# Substitutions in an antibody Fv against a bacterial HMA domain-containing protein

Target sequence: MNTVDLDVQGMSCGSCIAKVTDALKELPGVDAVEVHLATGRVQVRGNFDQGNDPLLSTLQQAGYPARLASGDTLSSQSTEGGGRSCCSRNS

Starting Fv: VH: QVQLPESGPRLVKPSETLSLTCSVSGESINNDFLDWTWIRQHPGKGLEWIGNIDPHGGTDYSPSLKTRLTISIDTSKNQFYLRLNSATAADTAVYYCARRDYGWDEDGIFYSRIDVWGQGTTVTVSS VL: DIVMTQSPLSLPVTPGEPASISCRSSQSRRHRSFYRRLDWYLQKPGQSPQLLIYLASKRFSGVPDRFSGSGSGTYFTLKISRVEAEDVGVYYCMQSILGLSTFGQGTKVEIK

Folding the sequences together gives this model.
Amino acid sequence: MNTVDLDVQGMSCGSCIAKVTDALKELPGVDAVEVHLATGRVQVRGNFDQGNDPLLSTLQQAGYPARLASGDTLSSQSTEGGGRSCCSRNS
Amino acid sequence: QVQLPESGPRLVKPSETLSLTCSVSGESINNDFLDWTWIRQHPGKGLEWIGNIDPHGGTDYSPSLKTRLTISIDTSKNQFYLRLNSATAADTAVYYCARRDYGWDEDGIFYSRIDVWGQGTTVTVSS
Amino acid sequence: DIVMTQSPLSLPVTPGEPASISCRSSQSRRHRSFYRRLDWYLQKPGQSPQLLIYLASKRFSGVPDRFSGSGSGTYFTLKISRVEAEDVGVYYCMQSILGLSTFGQGTKVEIK
């Protein structure tokens, strides 16, 4: 039994939350879906022996871009501070 | 008190467009946790869901009606609308507008339910 | 499309008796999901429908506790522990999956 945290964009309305929840629950192995609107996080609990890619691909096909959550918070808007910080530091 | 009166022509000729208005009173239609719904009931038959619209204009349509169906919303007038093109006698029904609300119950479980219904308006499609 | 099948379609009752209505979803193989988001609605004679039960088992505000719902997945039941005369009308289940909603065909409850 695993827990996967996703950052999902565009969940500001009830119909969108319902569609994201439905899409994830259609996947085999998904037991529970918990949506945290304040952070844009979706917690998915279940058995993911085949990895996390089915979670991401099902949301992409439903029109909801998502990624595995990291320690970093979501960037929920394009601000000037966020936009110029990425590319000059090629490591 | 939330009310959802339906209005529009009661008689529509075949091949014309069936057009209805739902005028929402008692609350703002522009609420991210509410969808606005059309449902119809043919004479002597059960309920048939037609479609939903959210306040941002996103729609979901019944697959059987999708090719003829447009639902739209005007938040400044607090109204949403049904247009069904190329009407036939099979479109004769009572048409309801309704409110779908979304939320979480006391245990934190997300719900969707149709909690407020209009009174219904009869539309007859006849030559 | 999902078809919601109710049973029975007609249910004559004597006041004070229990009543039970079932609703079954015909979900396709590609959409193997078990949703608890199943609603029950009552349409009394001459009235608009009204919500009774949501999330398969939660009573809507003001609904008497003689109404109860149960089930999950593809099979759901509405029970009335003791039918009253005001409970006559047509009962509909409704399920929403991925933004599409489908009503059952209705169960007419009437006093015999």

The site on this HMA domain-containing protein centers on the helix from Gly14 to Glu26. HC and LC mark the antibody's heavy and light chains, and residues without either label belong to the target. Numbering is sequential along each chain. All structures and binding outcomes here are predictions from computer models, not measurements.

At the helix's start, HC Phe33, Tyr102, Trp104 and Phe110 together cover Gly14, Ser15, Ile17, Ala18 and nearby Leu37. Farther along, HC Asp60 forms a salt bridge with Lys19, and LC Arg37 forms one with Asp22. Each candidate is built on and compared with the reference, the best design so far.

## Candidate 1

HC F33L, Y102K and F110L with LC R37G yield a far looser predicted binder. No reliable bound arrangement emerges. Three rings covering Gly14 and its neighbors disappear along with the salt bridge to Asp22, so the damage cannot be assigned to one substitution.

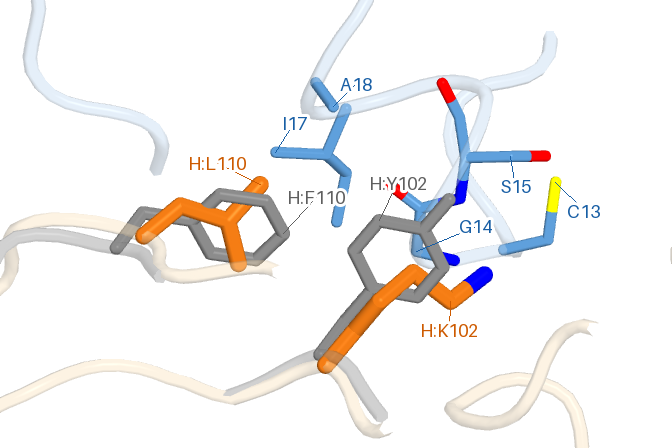
HC F110L and Y102K overlaid on the reference pose near Gly14, Ser15, Ile17 and Ala18, with old side chains gray, new ones orange and target residues blue. Each close-up shows one of several predicted models, with close polar atoms joined by dashes; the text goes by what most predictions agree on, which may be fewer bonds.

## Candidate 2

The variant with HC D32I and LC H31Y and Y35E is modelled to bind about as well as the reference, and is not kept. HC Ile32 preserves the aspartate's contact with Cys13 and its backbone hydrogen bond to Gly14, which needs no particular side chain. LC Tyr31 gains packing against Glu26 and Pro28, while LC Glu35 loses the tyrosine's contact with Lys25. Gain and loss may cancel.

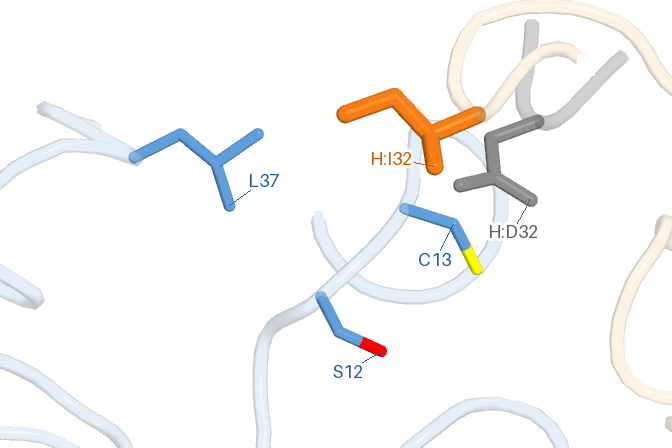
HC D32I beside Ser12, Cys13 and Leu37.

## Candidate 3

HC D54E and D60E with LC Y35Q are predicted to weaken binding. HC Glu60 keeps the Lys19 salt bridge and adds packing, while HC Glu54 only grazes the target. LC Gln35 no longer holds Lys25, and LC Leu98 slips off Ala23. These losses may matter, although candidate 2 gave up the same Lys25 contact at no net cost.

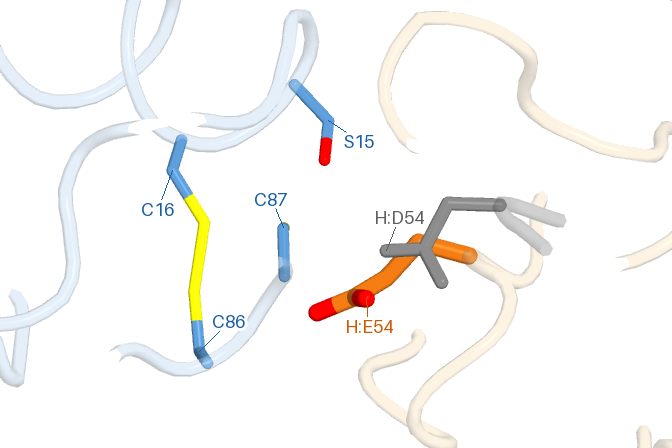
HC D54E near Ser15, Cys16, Cys86 and Cys87.

## Candidate 4

For predicted binding, HC D35V and F110M with LC I97L are strongly detrimental. The model cannot place the Fv with confidence. HC Phe110 lies against Gly14, Ile17 and Ala18, and flexible methionine may replace its flat face poorly. The other two positions only brush the target but could help shape their loops.

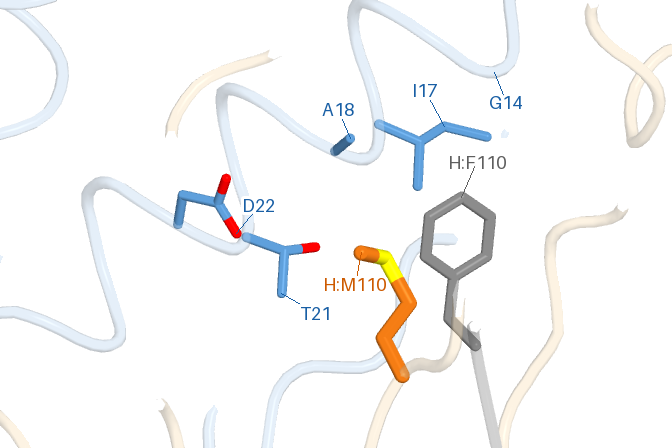
HC F110M near Gly14, Ile17, Ala18, Thr21 and Asp22.

## Candidate 5

With HC F33M and D35L and LC R37N, we expect binding far weaker than the reference's. The pose becomes uncertain. HC position 33 loses the ring that meets Gly14, Ile17 and Leu37, and neutral asparagine cannot reproduce the LC Arg37 salt bridge to Asp22.

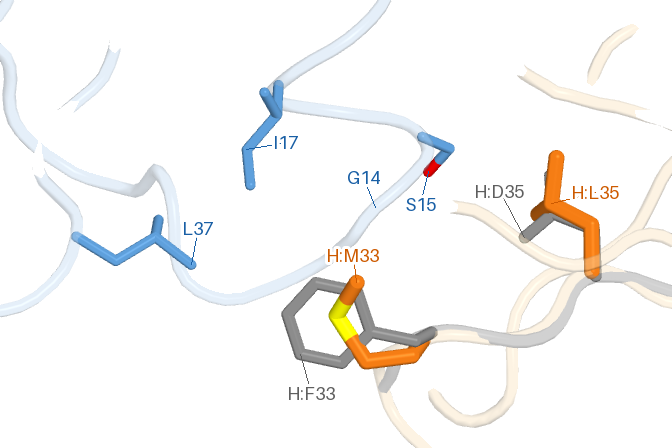
HC F33M and D35L overlaid on the reference pose near Gly14, Ser15, Ile17 and Leu37.

## Candidate 6

HC D35N, D60E, Y102L and F110Y give a much looser binder in the model. No dependable complex forms. HC D60E kept its salt bridge in candidate 3, making the others likelier suspects. Leucine removes the ring over Gly14, Ser15 and Ala18, while tyrosine brings a hydroxyl to a largely nonpolar patch.

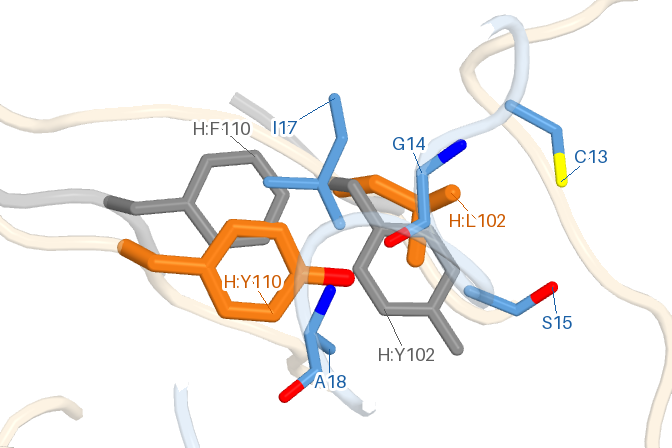
HC F110Y and Y102L overlaid on the reference pose near Gly14, Ser15, Ile17 and Ala18.

## Candidate 7

The variant with HC F110H and LC Y35F and I97L is predicted to bind far worse. Its placement is unresolved. Both LC substitutions are conservative, whereas histidine puts a smaller, polar ring against Ile17 and Ala18. That mismatch is a plausible cause, though it is not tested alone.

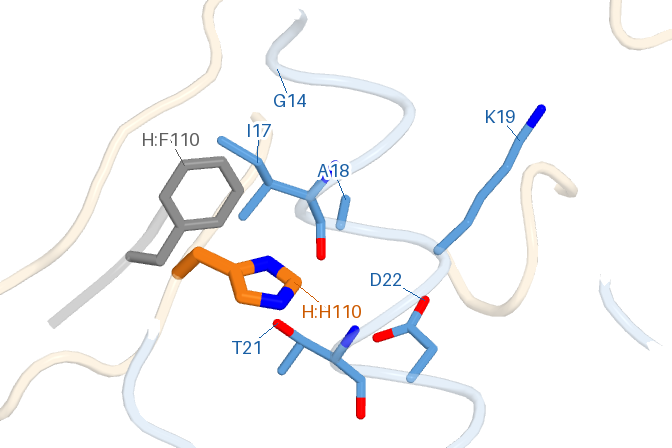
HC F110H overlaid on the reference pose near Gly14, Ile17, Ala18 and Thr21.

## Candidate 8

HC D35G, D54E and F110W are computed to weaken binding sharply. Again there is no trustworthy pose. Tryptophan may be too bulky for the space HC Phe110 fills against the helix, and glycine at HC position 35 may loosen CDR-H1.

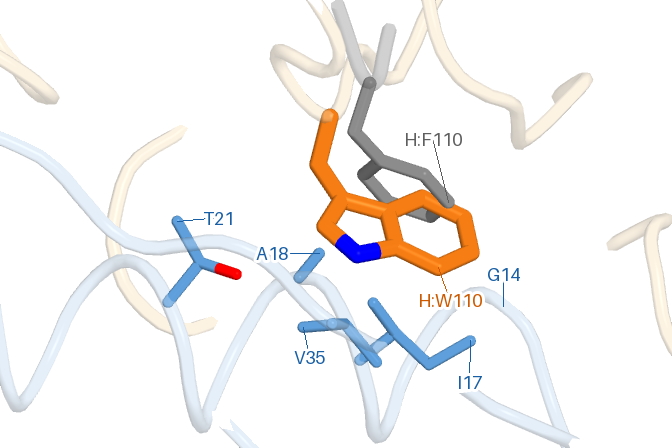
HC F110W overlaid on the reference pose near Gly14, Ile17, Ala18, Thr21 and Val35.

## Candidate 9

HC D35S, D60H, Y102Q and W104V are highly detrimental to modelled binding. The Fv finds no settled position. The set removes the charge paired with Lys19, the ring over Ser15 and Ala18, and the large indole against Ile17. Any of these losses could contribute.

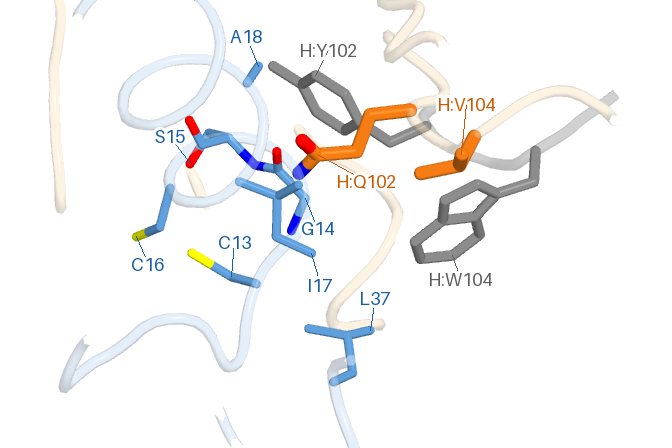
HC Y102Q and W104V overlaid on the reference pose near Gly14, Ser15, Ile17 and Ala18.

## Candidate 10

For HC F33Y with LC S33T and Y35L, expected binding falls far below the reference's. The complex is poorly defined. LC Tyr35 has been replaced before without losing the pose, so suspicion falls more on HC Tyr33, whose hydroxyl may sit badly near Ile17 and Leu37.

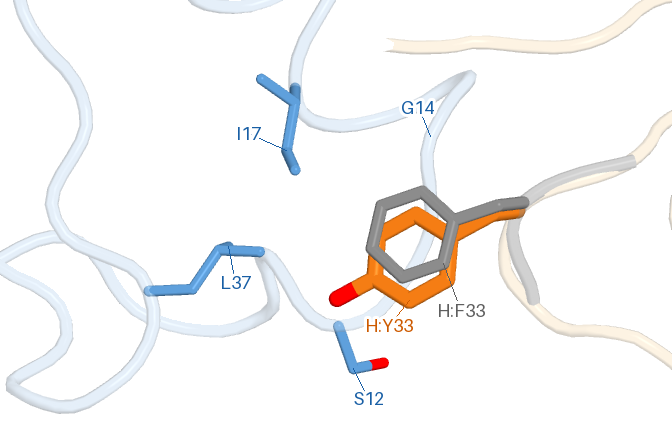
HC F33Y overlaid on the reference pose near Ser12, Gly14, Ile17 and Leu37.

## Candidate 11

HC G58V with LC F34A and I97D yields a tighter predicted binder, which becomes the reference. HC Val58 now grazes Lys19, and LC Ala34 lightly touches Lys25, Val30 and Asp31, where phenylalanine had no steady contact. Removing that ring may let CDR-L1 approach more closely. Elsewhere, HC His56 gains packing against Cys87 and Ser88.

LC Asp97, replacing an isoleucine that only brushed Asp22 and Glu26, puts a negative charge beside both. That would normally be unfavorable, so the contacts explain the gain only in part.

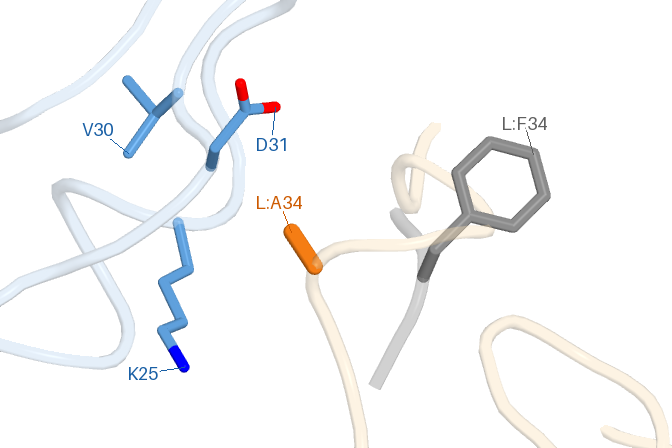
LC F34A near Lys25, Val30 and Asp31.

## Candidate 12

The variant with HC F33H, D35F and Y102R and LC A34Y is modelled to bind much worse. No convincing pose remains. Polar or charged groups replace two rings around Gly14, and bulk is added at two positions that only skim the target. Both poor packing and crowding are possible.

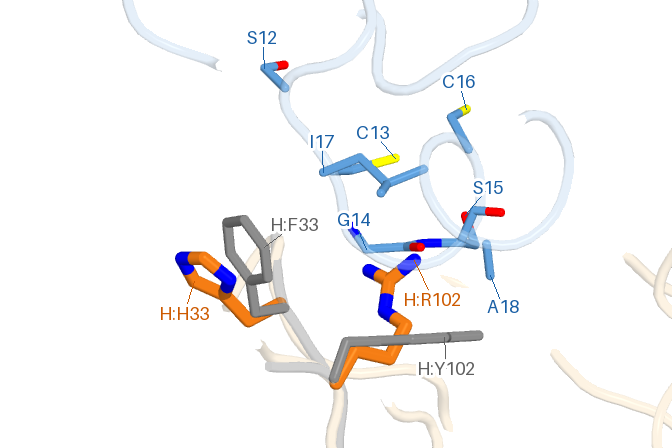
HC Y102R and F33H overlaid on the reference pose near Gly14, Ser15, Ile17 and Ala18.

## Candidate 13

HC D32T and Y102K with LC R30G are predicted to weaken binding severely. The model gives no firm placement. Threonine forfeits a salt bridge that HC Asp32 makes with Arg89 in this reference, while LC Arg30 has no steady contact to lose. HC Y102K recurs from candidate 1, suggesting that lysine cannot replace the ring's broad contact with the helix.

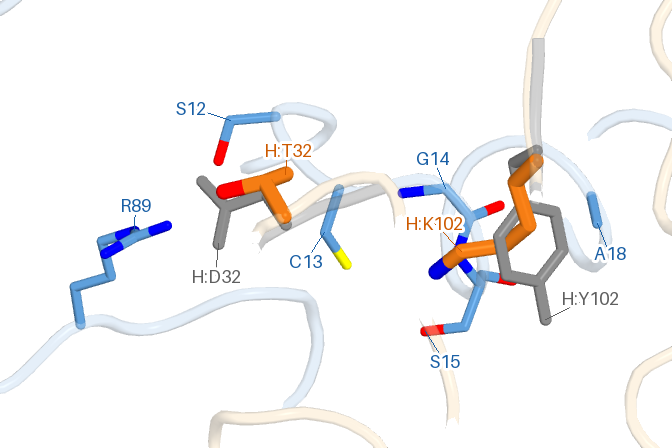
HC D32T and Y102K overlaid on the reference pose near Cys13, Gly14, Ala18 and Arg89.

## Candidate 14

For predicted binding, HC D32I and V58G with LC H31N and L98G are beneficial. This becomes the reference, with HC position 58 back to its original glycine.

LC His31 rested against Pro28. Asparagine now hydrogen-bonds to the backbone of Lys25, Leu27 and Val30 and packs against Glu26, Leu27 and Pro28. Its small amide suits the exposed backbone where a helix ends. Neighboring LC Arg30 also gains a backbone hydrogen bond to Glu26 and contact with Pro28.

This network plausibly outweighs the losses, though no substitution is isolated. HC Ile32 keeps Cys13 and Gly14 but gives up Arg89, and HC His56 leaves Cys87 and Ser88. LC Gly98 loses the leucine's packing on Asp22 and Ala23 while retaining the backbone bond to Asp22.

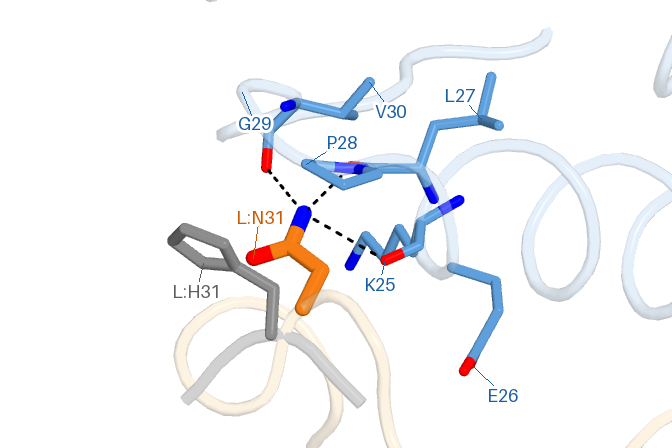
LC H31N beside Lys25, Glu26, Leu27, Pro28 and Val30.

## Candidate 15

With HC R100M, D101E and I109L, we expect stronger binding than the reference's, and all three carry forward. None of these CDR-H3 positions contacts the target steadily, before or after. The only gain is LC Asp97 packing against Asp22. The substitutions may adjust the loop that presents HC Tyr102, Trp104 and Phe110, but the contacts do not establish a cause.

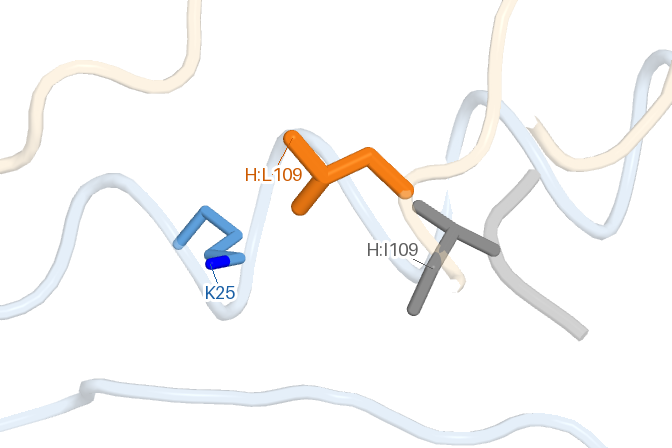
HC I109L with Lys25 nearby.

## Candidate 16

HC D35L and L109A with LC R29K yield a far looser predicted binder. The pose shifts. HC Leu35 packs against Ser15, which the aspartate only grazed, but HC Phe110 loses Gly14 and LC Asp97 loses its packing on Asp22. LC Lys29 keeps the arginine's charge yet drops its salt bridge to Glu26, perhaps because its reach is shorter. HC Ala109 makes no steady contact and may support CDR-H3 less well.

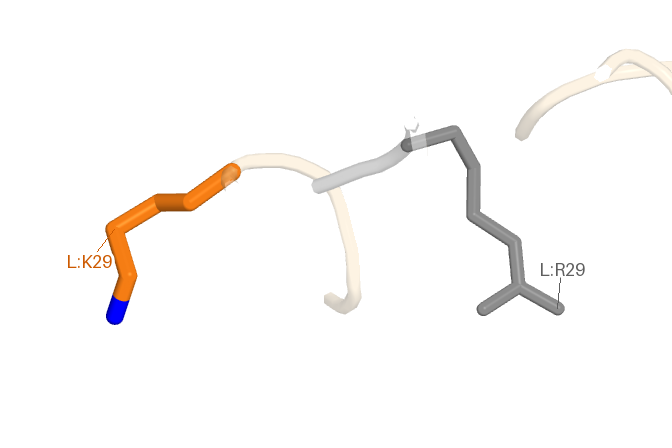
LC R29K, with the reference binder overlaid on the new pose and no target residue close enough to draw.

## Candidate 17

The variant with HC I32L and F110H and LC L100E is computed to bind far worse. It has no reliable pose. HC position 32 has already accepted two quite different side chains, and LC Leu100 has no steady target contact. HC F110H, shared with candidate 7, is the leading suspect.

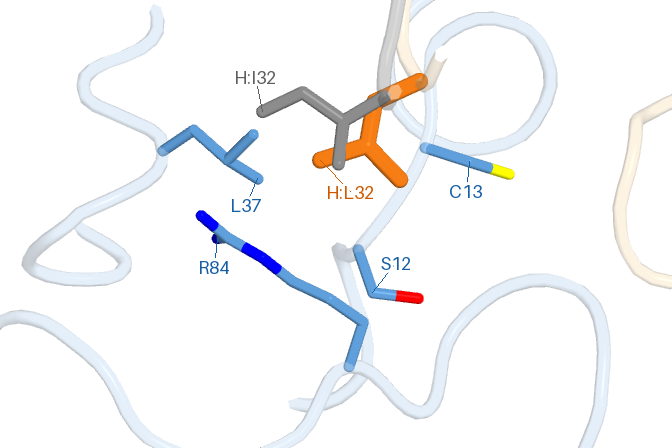
HC I32L near Ser12, Cys13, Leu37 and Arg84.

## Candidate 18

HC H56N and Y102N with LC D97Y are predicted to weaken binding greatly. The bound arrangement is indeterminate. HC His56 only skims the target, and LC Tyr97 removes a like charge near Asp22 but adds bulk. Losing the HC Tyr102 ring over Gly14, Ser15 and Ala18 fits the earlier outcomes at that position.

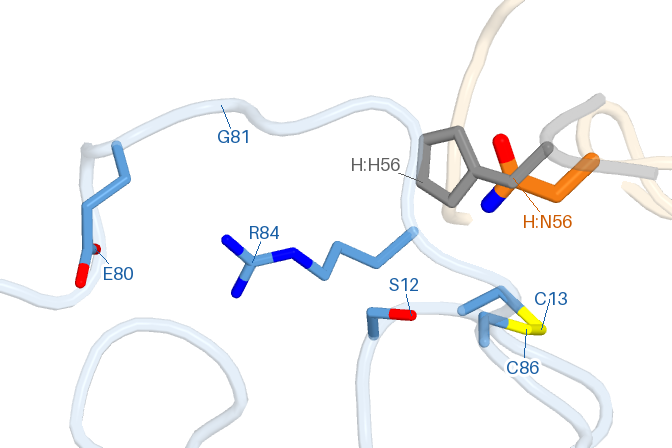
HC H56N near Ser12, Cys13, Arg84 and Cys86.

## The best design

Candidate 15 is the best overall, with a confidently modelled interface and predicted binding far stronger than the starting Fv's. It carries HC D32I, R100M, D101E and I109L and LC H31N, F34A, I97D and L98G.

Final Fv: VH: QVQLPESGPRLVKPSETLSLTCSVSGESINNIFLDWTWIRQHPGKGLEWIGNIDPHGGTDYSPSLKTRLTISIDTSKNQFYLRLNSATAADTAVYYCARMEYGWDEDGLFYSRIDVWGQGTTVTVSS VL: DIVMTQSPLSLPVTPGEPASISCRSSQSRRNRSAYRRLDWYLQKPGQSPQLLIYLASKRFSGVPDRFSGSGSGTYFTLKISRVEAEDVGVYYCMQSDGGLSTFGQGTKVEIK

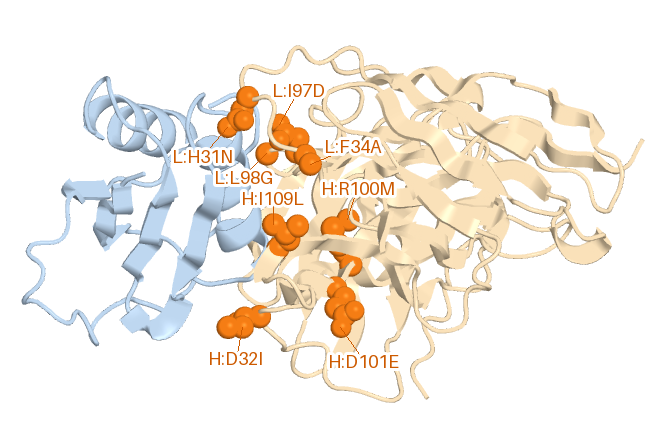
The final complex, with the target pale blue, the binder pale orange and side chains that differ from the start as orange spheres.

## What this target wants from a binder

The predictions favor aromatic cover at the start of the helix, where tiny Gly14 and Ala18 leave room for flat rings. HC Tyr102 and Phe110 lie over both, HC Trp104 meets Ile17, and HC Phe33 ends up against Leu37. Every candidate that alters HC Phe33, Tyr102 or Phe110 loses its defined pose, even with another aromatic, although each also carries other substitutions.

Along the helix, the favored design pairs opposite charges: HC Asp60 with Lys19, LC Arg37 with Asp22, and LC Arg29 with Glu26. LC Asp97 is a tolerated exception beside Asp22. At the helix's end, the models favor a small amide, LC Asn31, bonded to the target backbone, with LC Tyr35 resting on Lys25. HC position 32 and LC position 98 keep their backbone hydrogen bonds with quite different side chains.

The changes to avoid, on these predictions, are replacing the central rings, shortening LC Arg29 or Arg37, and altering HC Asp35, which hardly touches the target but changes only in much weaker candidates. The predicted gains come from substitutions around the aromatic core that leave it intact.